# Designing a minibinder against a UBP-type domain

The target is a UBP-type domain-containing protein from Actinomycetes.

Target sequence: MKQCTHADALPHPDPEPRSETCPECLADGTHPVQLRICLTCGHVGCCDSSPGRHATEHHATSGHPVMRTFEPGEDWRWCFVDHVLV

Starting binder: EYYFRNGGVYFFPKNKSALEAVREFERIVRENGFTEEEADELFAQYIFAKFGPRFFRENFELIR

In silico complex, binder last:
């Protein structure tokens, strides 16, 4: 399995969520299906099942590599650059 | 028909949304040089992380 180093460069501790839900979805009038949080800056964005795909868009614009689930009962992080759980 | 294997379960796309996700993942595999074994291991992670677990239920047929 290819090793990912992007999680090694993340802030410690994890950043605080910048919002309770996806602010881009609120602005667009769309509903997030699931939420993710950016582990570089705390941006909360919707998943790719959502119309806006705002977590993916945040990665595309910011270059921030790693997100965590922002869903209750889940505990995982994922790297957009290396396409693996970290 | 495309499918991936994870823990003895095969995933077959049922609709266009699933096929698009599979095609995107196939591009990722090619760009990163993942082996077939790596791709099989990573596919479920990719769908789960980017789309969520409901996407599996709604868009893929699971066969054991």
């Amino acid at each position: 399995m290819k090793q990912c180093t992007h999680a090694d460069a993340l802030p410690h501790p994890d950043p605080e969520p910048r919002s309770e839900t996806c602010p881009e979805c609120l602005a667009d009038g769309t509903h997030p299906v699931q939420l993710r949080i950016c582990l570089t800056c705390g941006h909360v964005g919707c998943c790719d099942s959502s119309p806006g795909r705002h977590a993916t868009e945040h990665h595309a614009t910011s270059g921030h590599p790693v997100m965590r689930t922002f869903e209750p009962g889940e505990d995982w992080r994922w790297c957009f650059v290396d396409h693996v759980l970290v | 028909e495309y499918y991936f294997r994870n823990g003895g379960v095969y995933f077959f796309p049922k609709n266009k949304s699933a096929l698009e996700a599979v095609r995107e993942f196939e591009r990722i595999v090619r760009e990163n040089g993942f082996t077939e074994e790596e791709a099989d291991e990573l596919f479920a992670q990719y769908i789960f992380a980017k789309f969520g677990p409901r996407f599996f239920r709604e868009n893929f047929e699971l066969i054991r």

Every structure and effect on binding here is a prediction model's estimate, presumably sensible but never measured.

## F48I+F51Y

What happens when two phenylalanines in the binder's second helix become isoleucine and tyrosine?

Result: The variant scores above the starting design and becomes the incumbent, the design on which further mutations are made. I48 keeps a backbone hydrogen bond to target R36 but loses the packing against W76. Y51, like the phenylalanine, rests on target D48 and bonds through its backbone to S49. Binder K50 gains a hydrogen bond to target T56, which may help, though neither mutation can be credited alone.

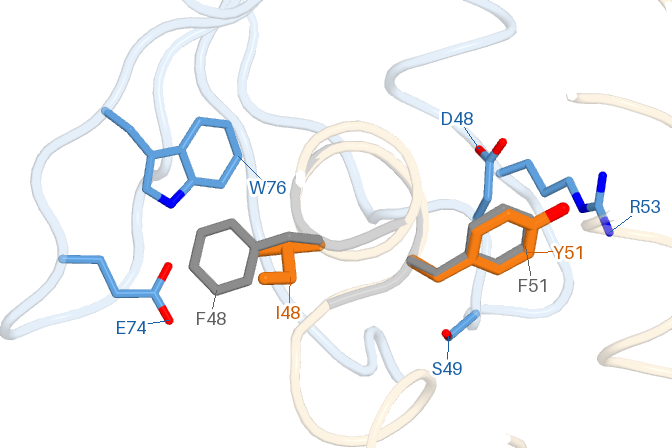
F48I+F51Y near target D48, S49, R53 and W76, with old side chains gray, new ones orange and target residues blue. These views use one predicted model apiece and draw its polar contacts as dashes; the text follows the consensus of the predictions, so the two can differ.

## F34W

Does a larger aromatic ring in the loop before the binder's second helix make a difference?

Result: The two designs score about level, so the incumbent stays. F34 only grazes target D82, and tryptophan adds an equally faint touch on target H83, apparently too little to matter.

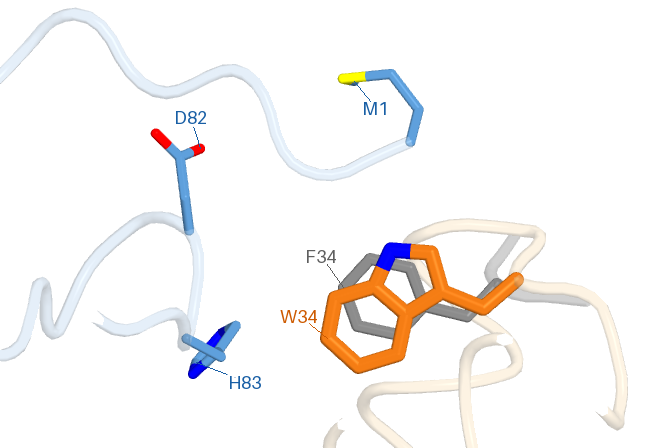
F34W beside target M1, D82 and H83.

## A49Y+K50I

How does the second helix fare with tyrosine for alanine and isoleucine for lysine?

Result: By the model, this variant is less likely to bind. Y49 adds hydrogen bonds to target D48 and T56 and reaches M67 and F80, but leaves W76. I50 gives up lysine's salt bridge and backbone-to-backbone bond with target D48, along with its bond to T56. The new contacts may not repay the loss of that polar network.

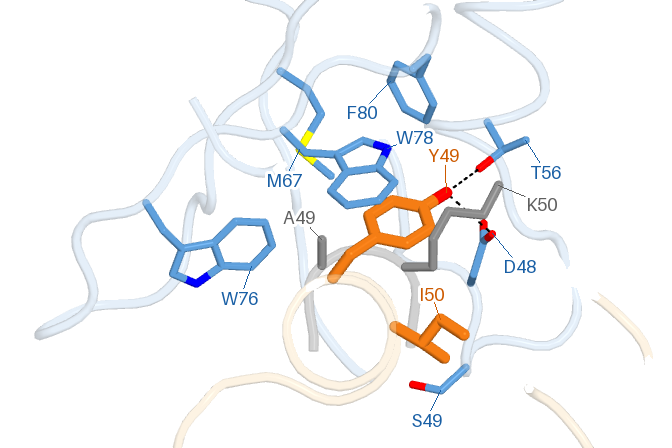
A49Y+K50I among target D48, T56, M67, W76, W78 and F80.

## Q45H

Can histidine stand in for glutamine in the second helix?

Result: The variant scores below the incumbent. Both side chains lie against target L85, but binder L42 loses its contact with target V84, and binder K50 with target W78. The stiffer ring perhaps shifts how the helix sits.

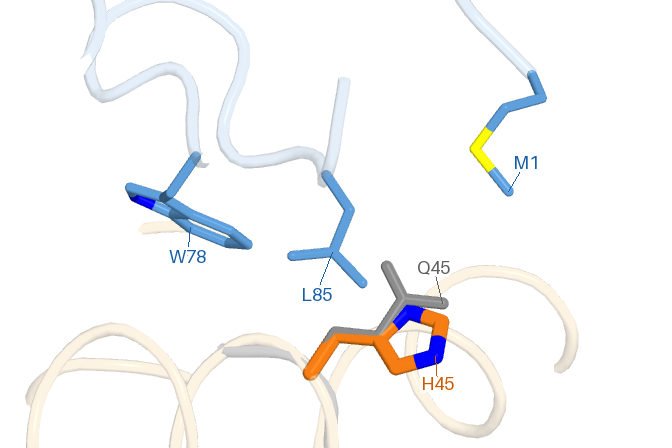
Q45H with target M1, W78 and L85.

## Q45M+K50F

What if two polar side chains on this helix turn hydrophobic?

Result: The pair scores far below the incumbent. M45 still meets target L85. F50 keeps the backbone bond to target D48 and packs against W78 and F80, but it cannot form the salt bridge or the hydrogen bond to target T56. Binder L42 also leaves target V84. The lost polar bonds are a plausible cause, although either mutation could contribute.

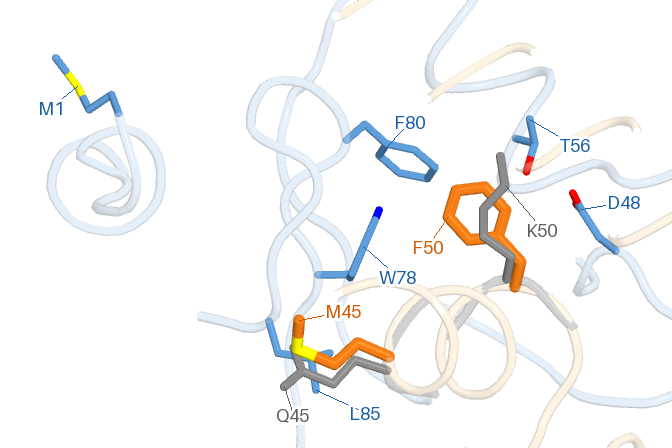
Q45M+K50F near target D48, T56, W78, F80 and L85.

## L42F

Earlier in the same helix, what comes of trading leucine for phenylalanine?

Result: Predicted binding becomes far less likely. L42 nestles against target V84, whereas the variant cannot be placed on the target with confidence. Both residues are hydrophobic, so the ring's size or shape is the likely problem.

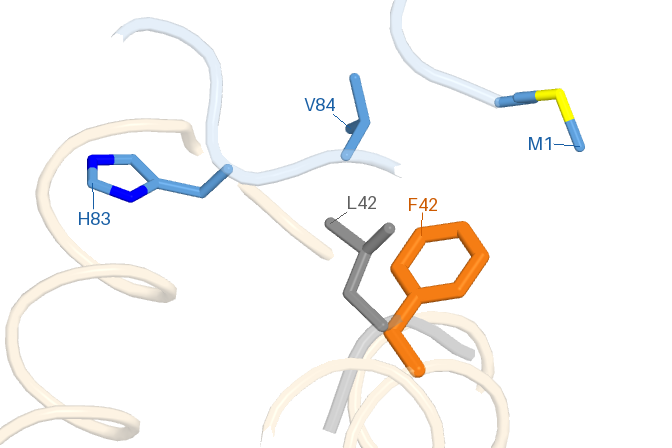
L42F beside target M1, H83 and V84.

## F34N+K50R

Suppose the binder's loop takes an asparagine and its K50 becomes arginine: which way does the prediction move?

Result: It drops below the incumbent. N34 brushes target M1 instead of D82. R50 preserves the bonds to target D48 and T56 but packs against F80 instead of W78, and binder L42 loses target V84. Keeping the charge is not enough in this pair, though the loop mutation may be responsible.

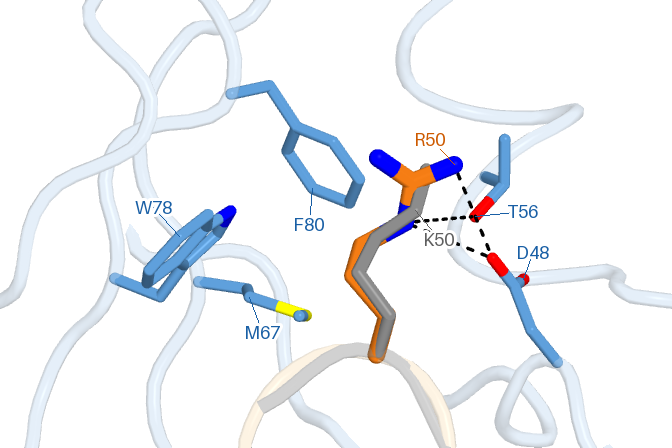
K50R among target D48, T56, W78 and F80.

## I48E+F55D

What do acidic residues do in the second and third helices?

Result: The model finds this variant far less likely to bind. In the incumbent, I48 bonds through its backbone to target R36, and F55 skims target S49. The variant has no reliable placement. Repulsion from a surface bearing target D48 and E74 is possible, but there are no contacts to confirm it.

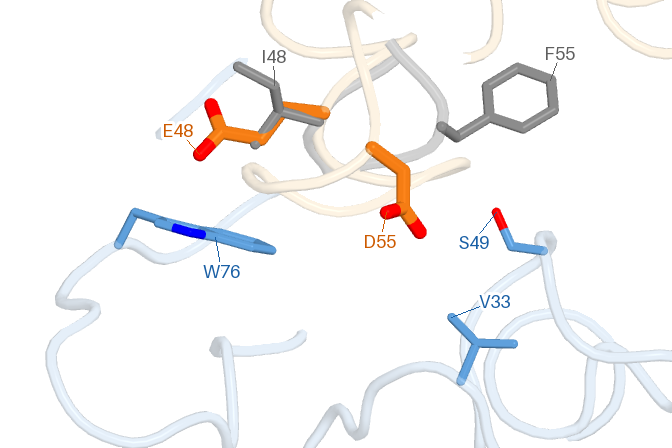
I48E+F55D laid onto the earlier design's pose, with target V33, S49 and W76.

## Y51T

Does it matter whether tyrosine or threonine ends the second helix?

Result: Threonine scores far below tyrosine. Y51 lies against target D48 and makes a backbone bond to S49, while the variant finds no convincing binding position. Short, branched threonine probably cannot cover the same surface, and it is a weak helix former.

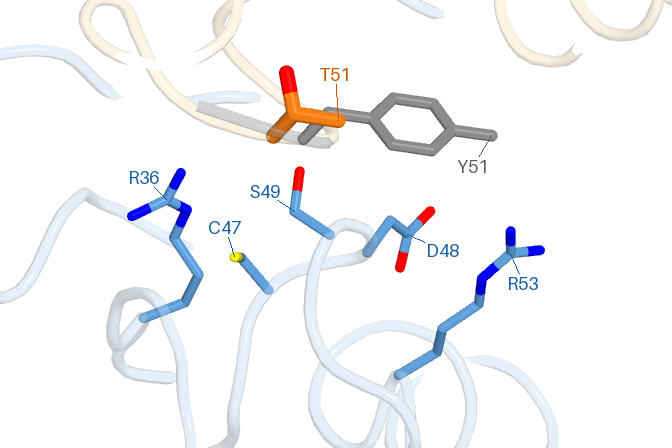
Y51T near target R36, D48, S49 and R53.

## E24P+F34L

How about proline in the first helix, together with leucine in the loop?

Result: This variant falls far below the incumbent. E24 sits near the like charge of target D48 but also forms a salt bridge with target R53, and F34 hardly reaches target D82. The variant's docking is uncertain. Proline removes the charge and may distort the helix, though its effect is not isolated.

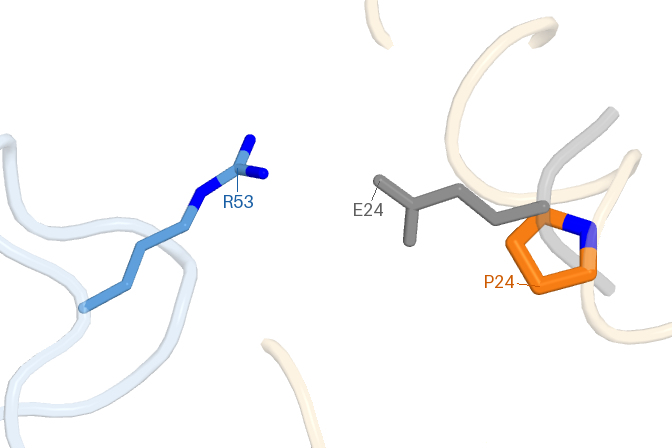
E24P beside target R53.

## Q45R

What does a long, positively charged side chain do at binder position 45?

Result: Binding is far less likely, according to the model. Arginine still contacts target L85, and binder Y51 gains packing on target S49. As with histidine, however, binder L42 and K50 lose target V84 and W78, respectively. The helix may be shifting to accommodate the bulk or charge.

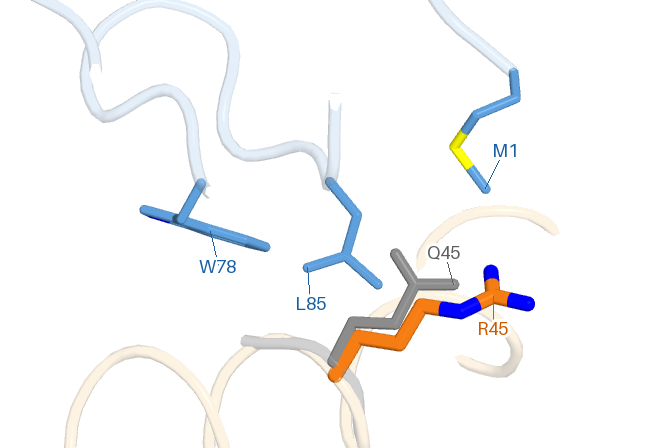
Q45R with target M1, W78 and L85.

## P53R+F55L

What follows when the third helix takes arginine for proline and leucine for phenylalanine?

Result: The variant lands far below the incumbent. P53 lightly touches target Q34, the new arginine has no consistent partner, and position 55 stays in marginal contact with target S49. These contacts do not explain so large a drop; the original residues may support the binder's own shape.

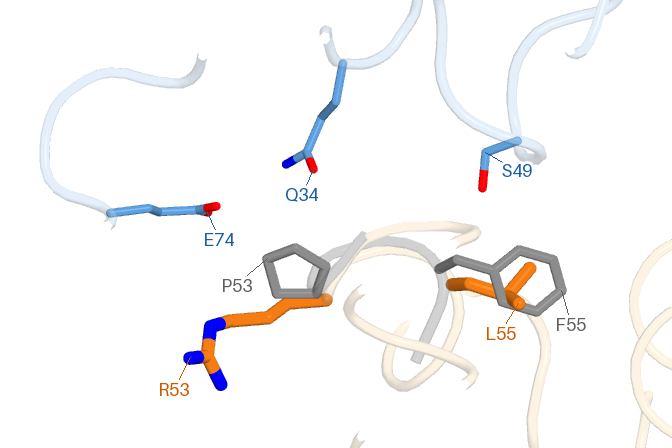
P53R+F55L near target Q34, S49 and E74.

## I28Q+N32R

How does the design respond to glutamine and arginine in its first helix?

Result: It is predicted to be far less likely to bind. I28 leans on target H83, and N32 just reaches target V81 and H83. The model cannot settle on a pose for the variant. Losing a hydrophobic contact or adding a bulky charge could each be at fault.

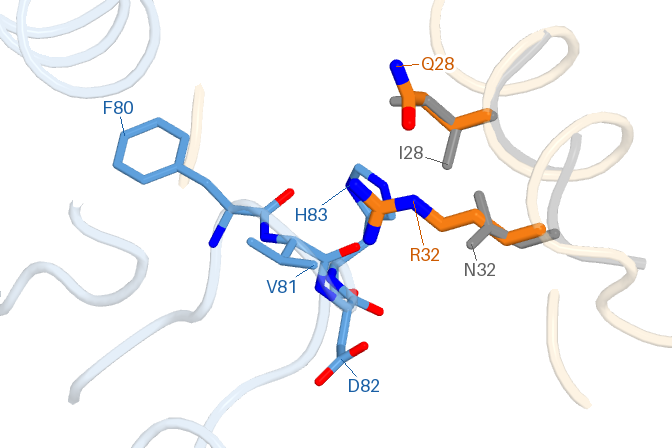
I28Q+N32R laid onto the earlier design's pose, with target F80, V81, D82 and H83.

## Q45I

And a branched hydrophobic residue at binder position 45?

Result: Isoleucine scores below glutamine. It contacts target W78 as well as L85, yet binder K50 loses that same tryptophan and binder L42 loses target V84. Both losses accompany histidine and arginine too, which suggests that glutamine best lets its neighbors settle onto the target.

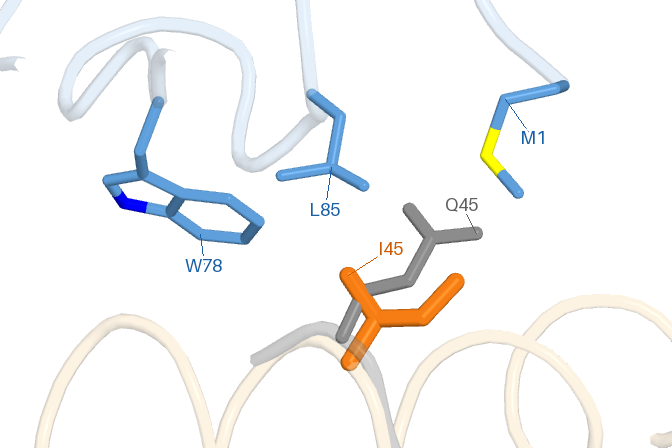
Q45I with target M1, W78 and L85.

## A49S+G52D

What happens with serine in the second helix and aspartate in the loop just after it?

Result: The pair ends up far below the incumbent. Serine retains alanine's contacts with target R36, W76 and W78. Where glycine scarcely touches the target, D52 packs against target Q34 and hydrogen-bonds to target S49. Meanwhile binder Y51 switches its backbone bond from target S49 to R36, and binder L42 loses target V84. Replacing glycine may strain the turn, or serine's hydroxyl may suit the tryptophans poorly.

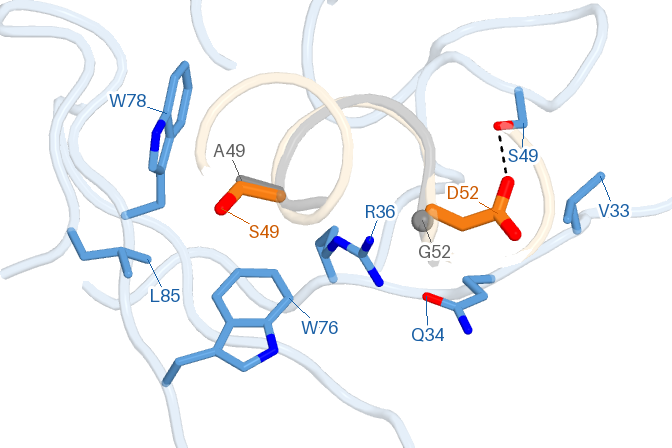
A49S+G52D among target Q34, R36, S49, W76 and W78.

## F34W+A49V

What if the loop tryptophan returns, now with valine in the second helix?

Result: This variant scores above the incumbent and replaces it. W34 now packs against target M1 and H83, and binder E38 gains a hydrogen bond to the backbone of target M1. V49 keeps the backbone bond to target R36 and offers W76 and W78 more hydrophobic surface than alanine does. Since F34W alone is about neutral, valine appears to matter, either by itself or in concert with the tryptophan.

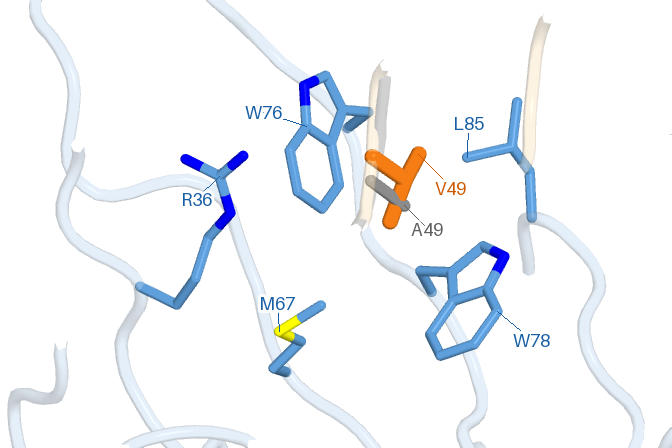
A49V beside target R36, M67, W76, W78 and L85.

## N32Q

Does one extra methylene group late in the first helix change anything?

Result: The model rates the variant more likely to bind, and it becomes the incumbent. N32 only grazes target H83, while Q32 packs against it. The amide is the same, so longer reach is the probable reason.

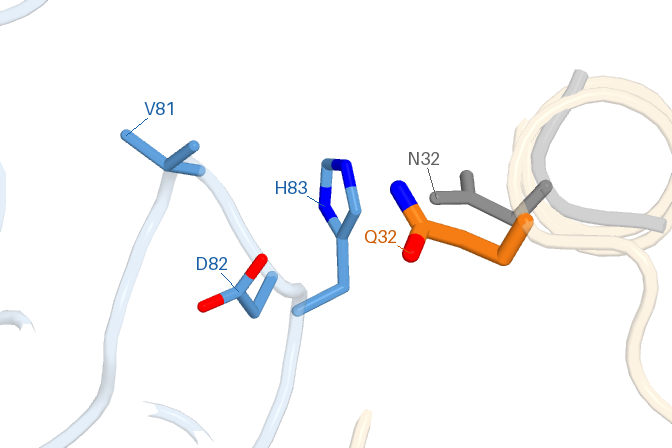
N32Q near target V81, D82 and H83.

## K50M

How does methionine, similarly flexible but uncharged, compare with lysine at binder position 50?

Result: It scores below the incumbent. M50 keeps the backbone bond to target D48 and the packing on W78, and it adds target F80. The salt bridge and the bond to target T56 disappear, as does the incumbent's hydrogen bond from binder Q45 to the backbone of target L85. This single mutation suggests that lysine's charged tip is worth more than extra hydrophobic contact.

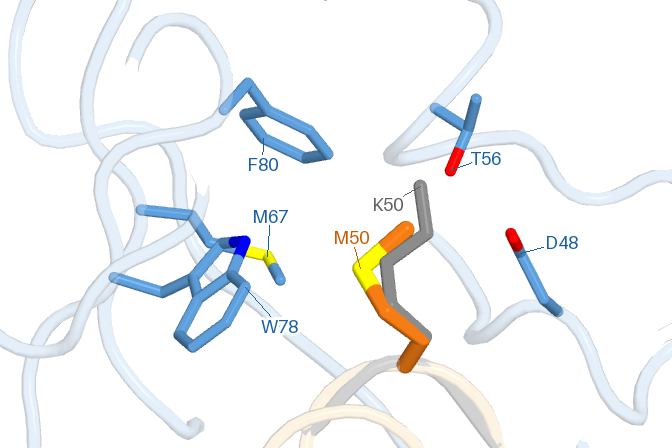
K50M among target D48, T56, W78 and F80.

## What the target wants from a binder

The best design carries N32Q+F34W+F48I+A49V+F51Y. It scores far above the start, and its interface is predicted with confidence.

Final binder: EYYFRNGGVYFFPKNKSALEAVREFERIVREQGWTEEEADELFAQYIIVKYGPRFFRENFELIR

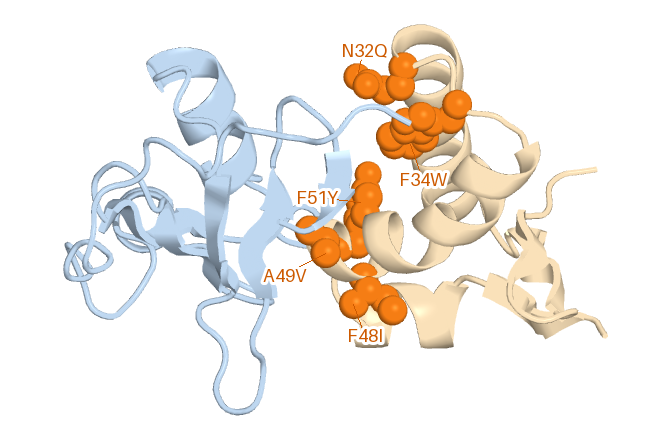
The final complex, with the target pale blue, the binder pale orange and side chains that differ from the start as orange spheres.

The predictions favor an interface carried by the binder's second helix, with leucine at 42 against target M1 and V84, glutamine at 45 against target L85, and a small hydrophobic residue at 49 against target W76 and W78. They favor lysine at 50 to engage target D48 and T56, followed by an aromatic ring at 51. Backbone hydrogen bonds tie this end of the helix to target R36, D48 and S49.

Alongside that helix, the favored design gathers binder I28, Q32 and W34 around target H83, sets binder W34 and E38 against target M1, and pairs binder E24 with target R53.

By the model, the changes to avoid are phenylalanine at 42, replacing Q45 or K50, and threonine at 51. With less certainty, because they appear only in pairs, the same goes for proline in the first helix and new charges at 32, 48, 52, 53 or 55. New contacts tend to be favored only when the existing packing and polar bonds largely survive them.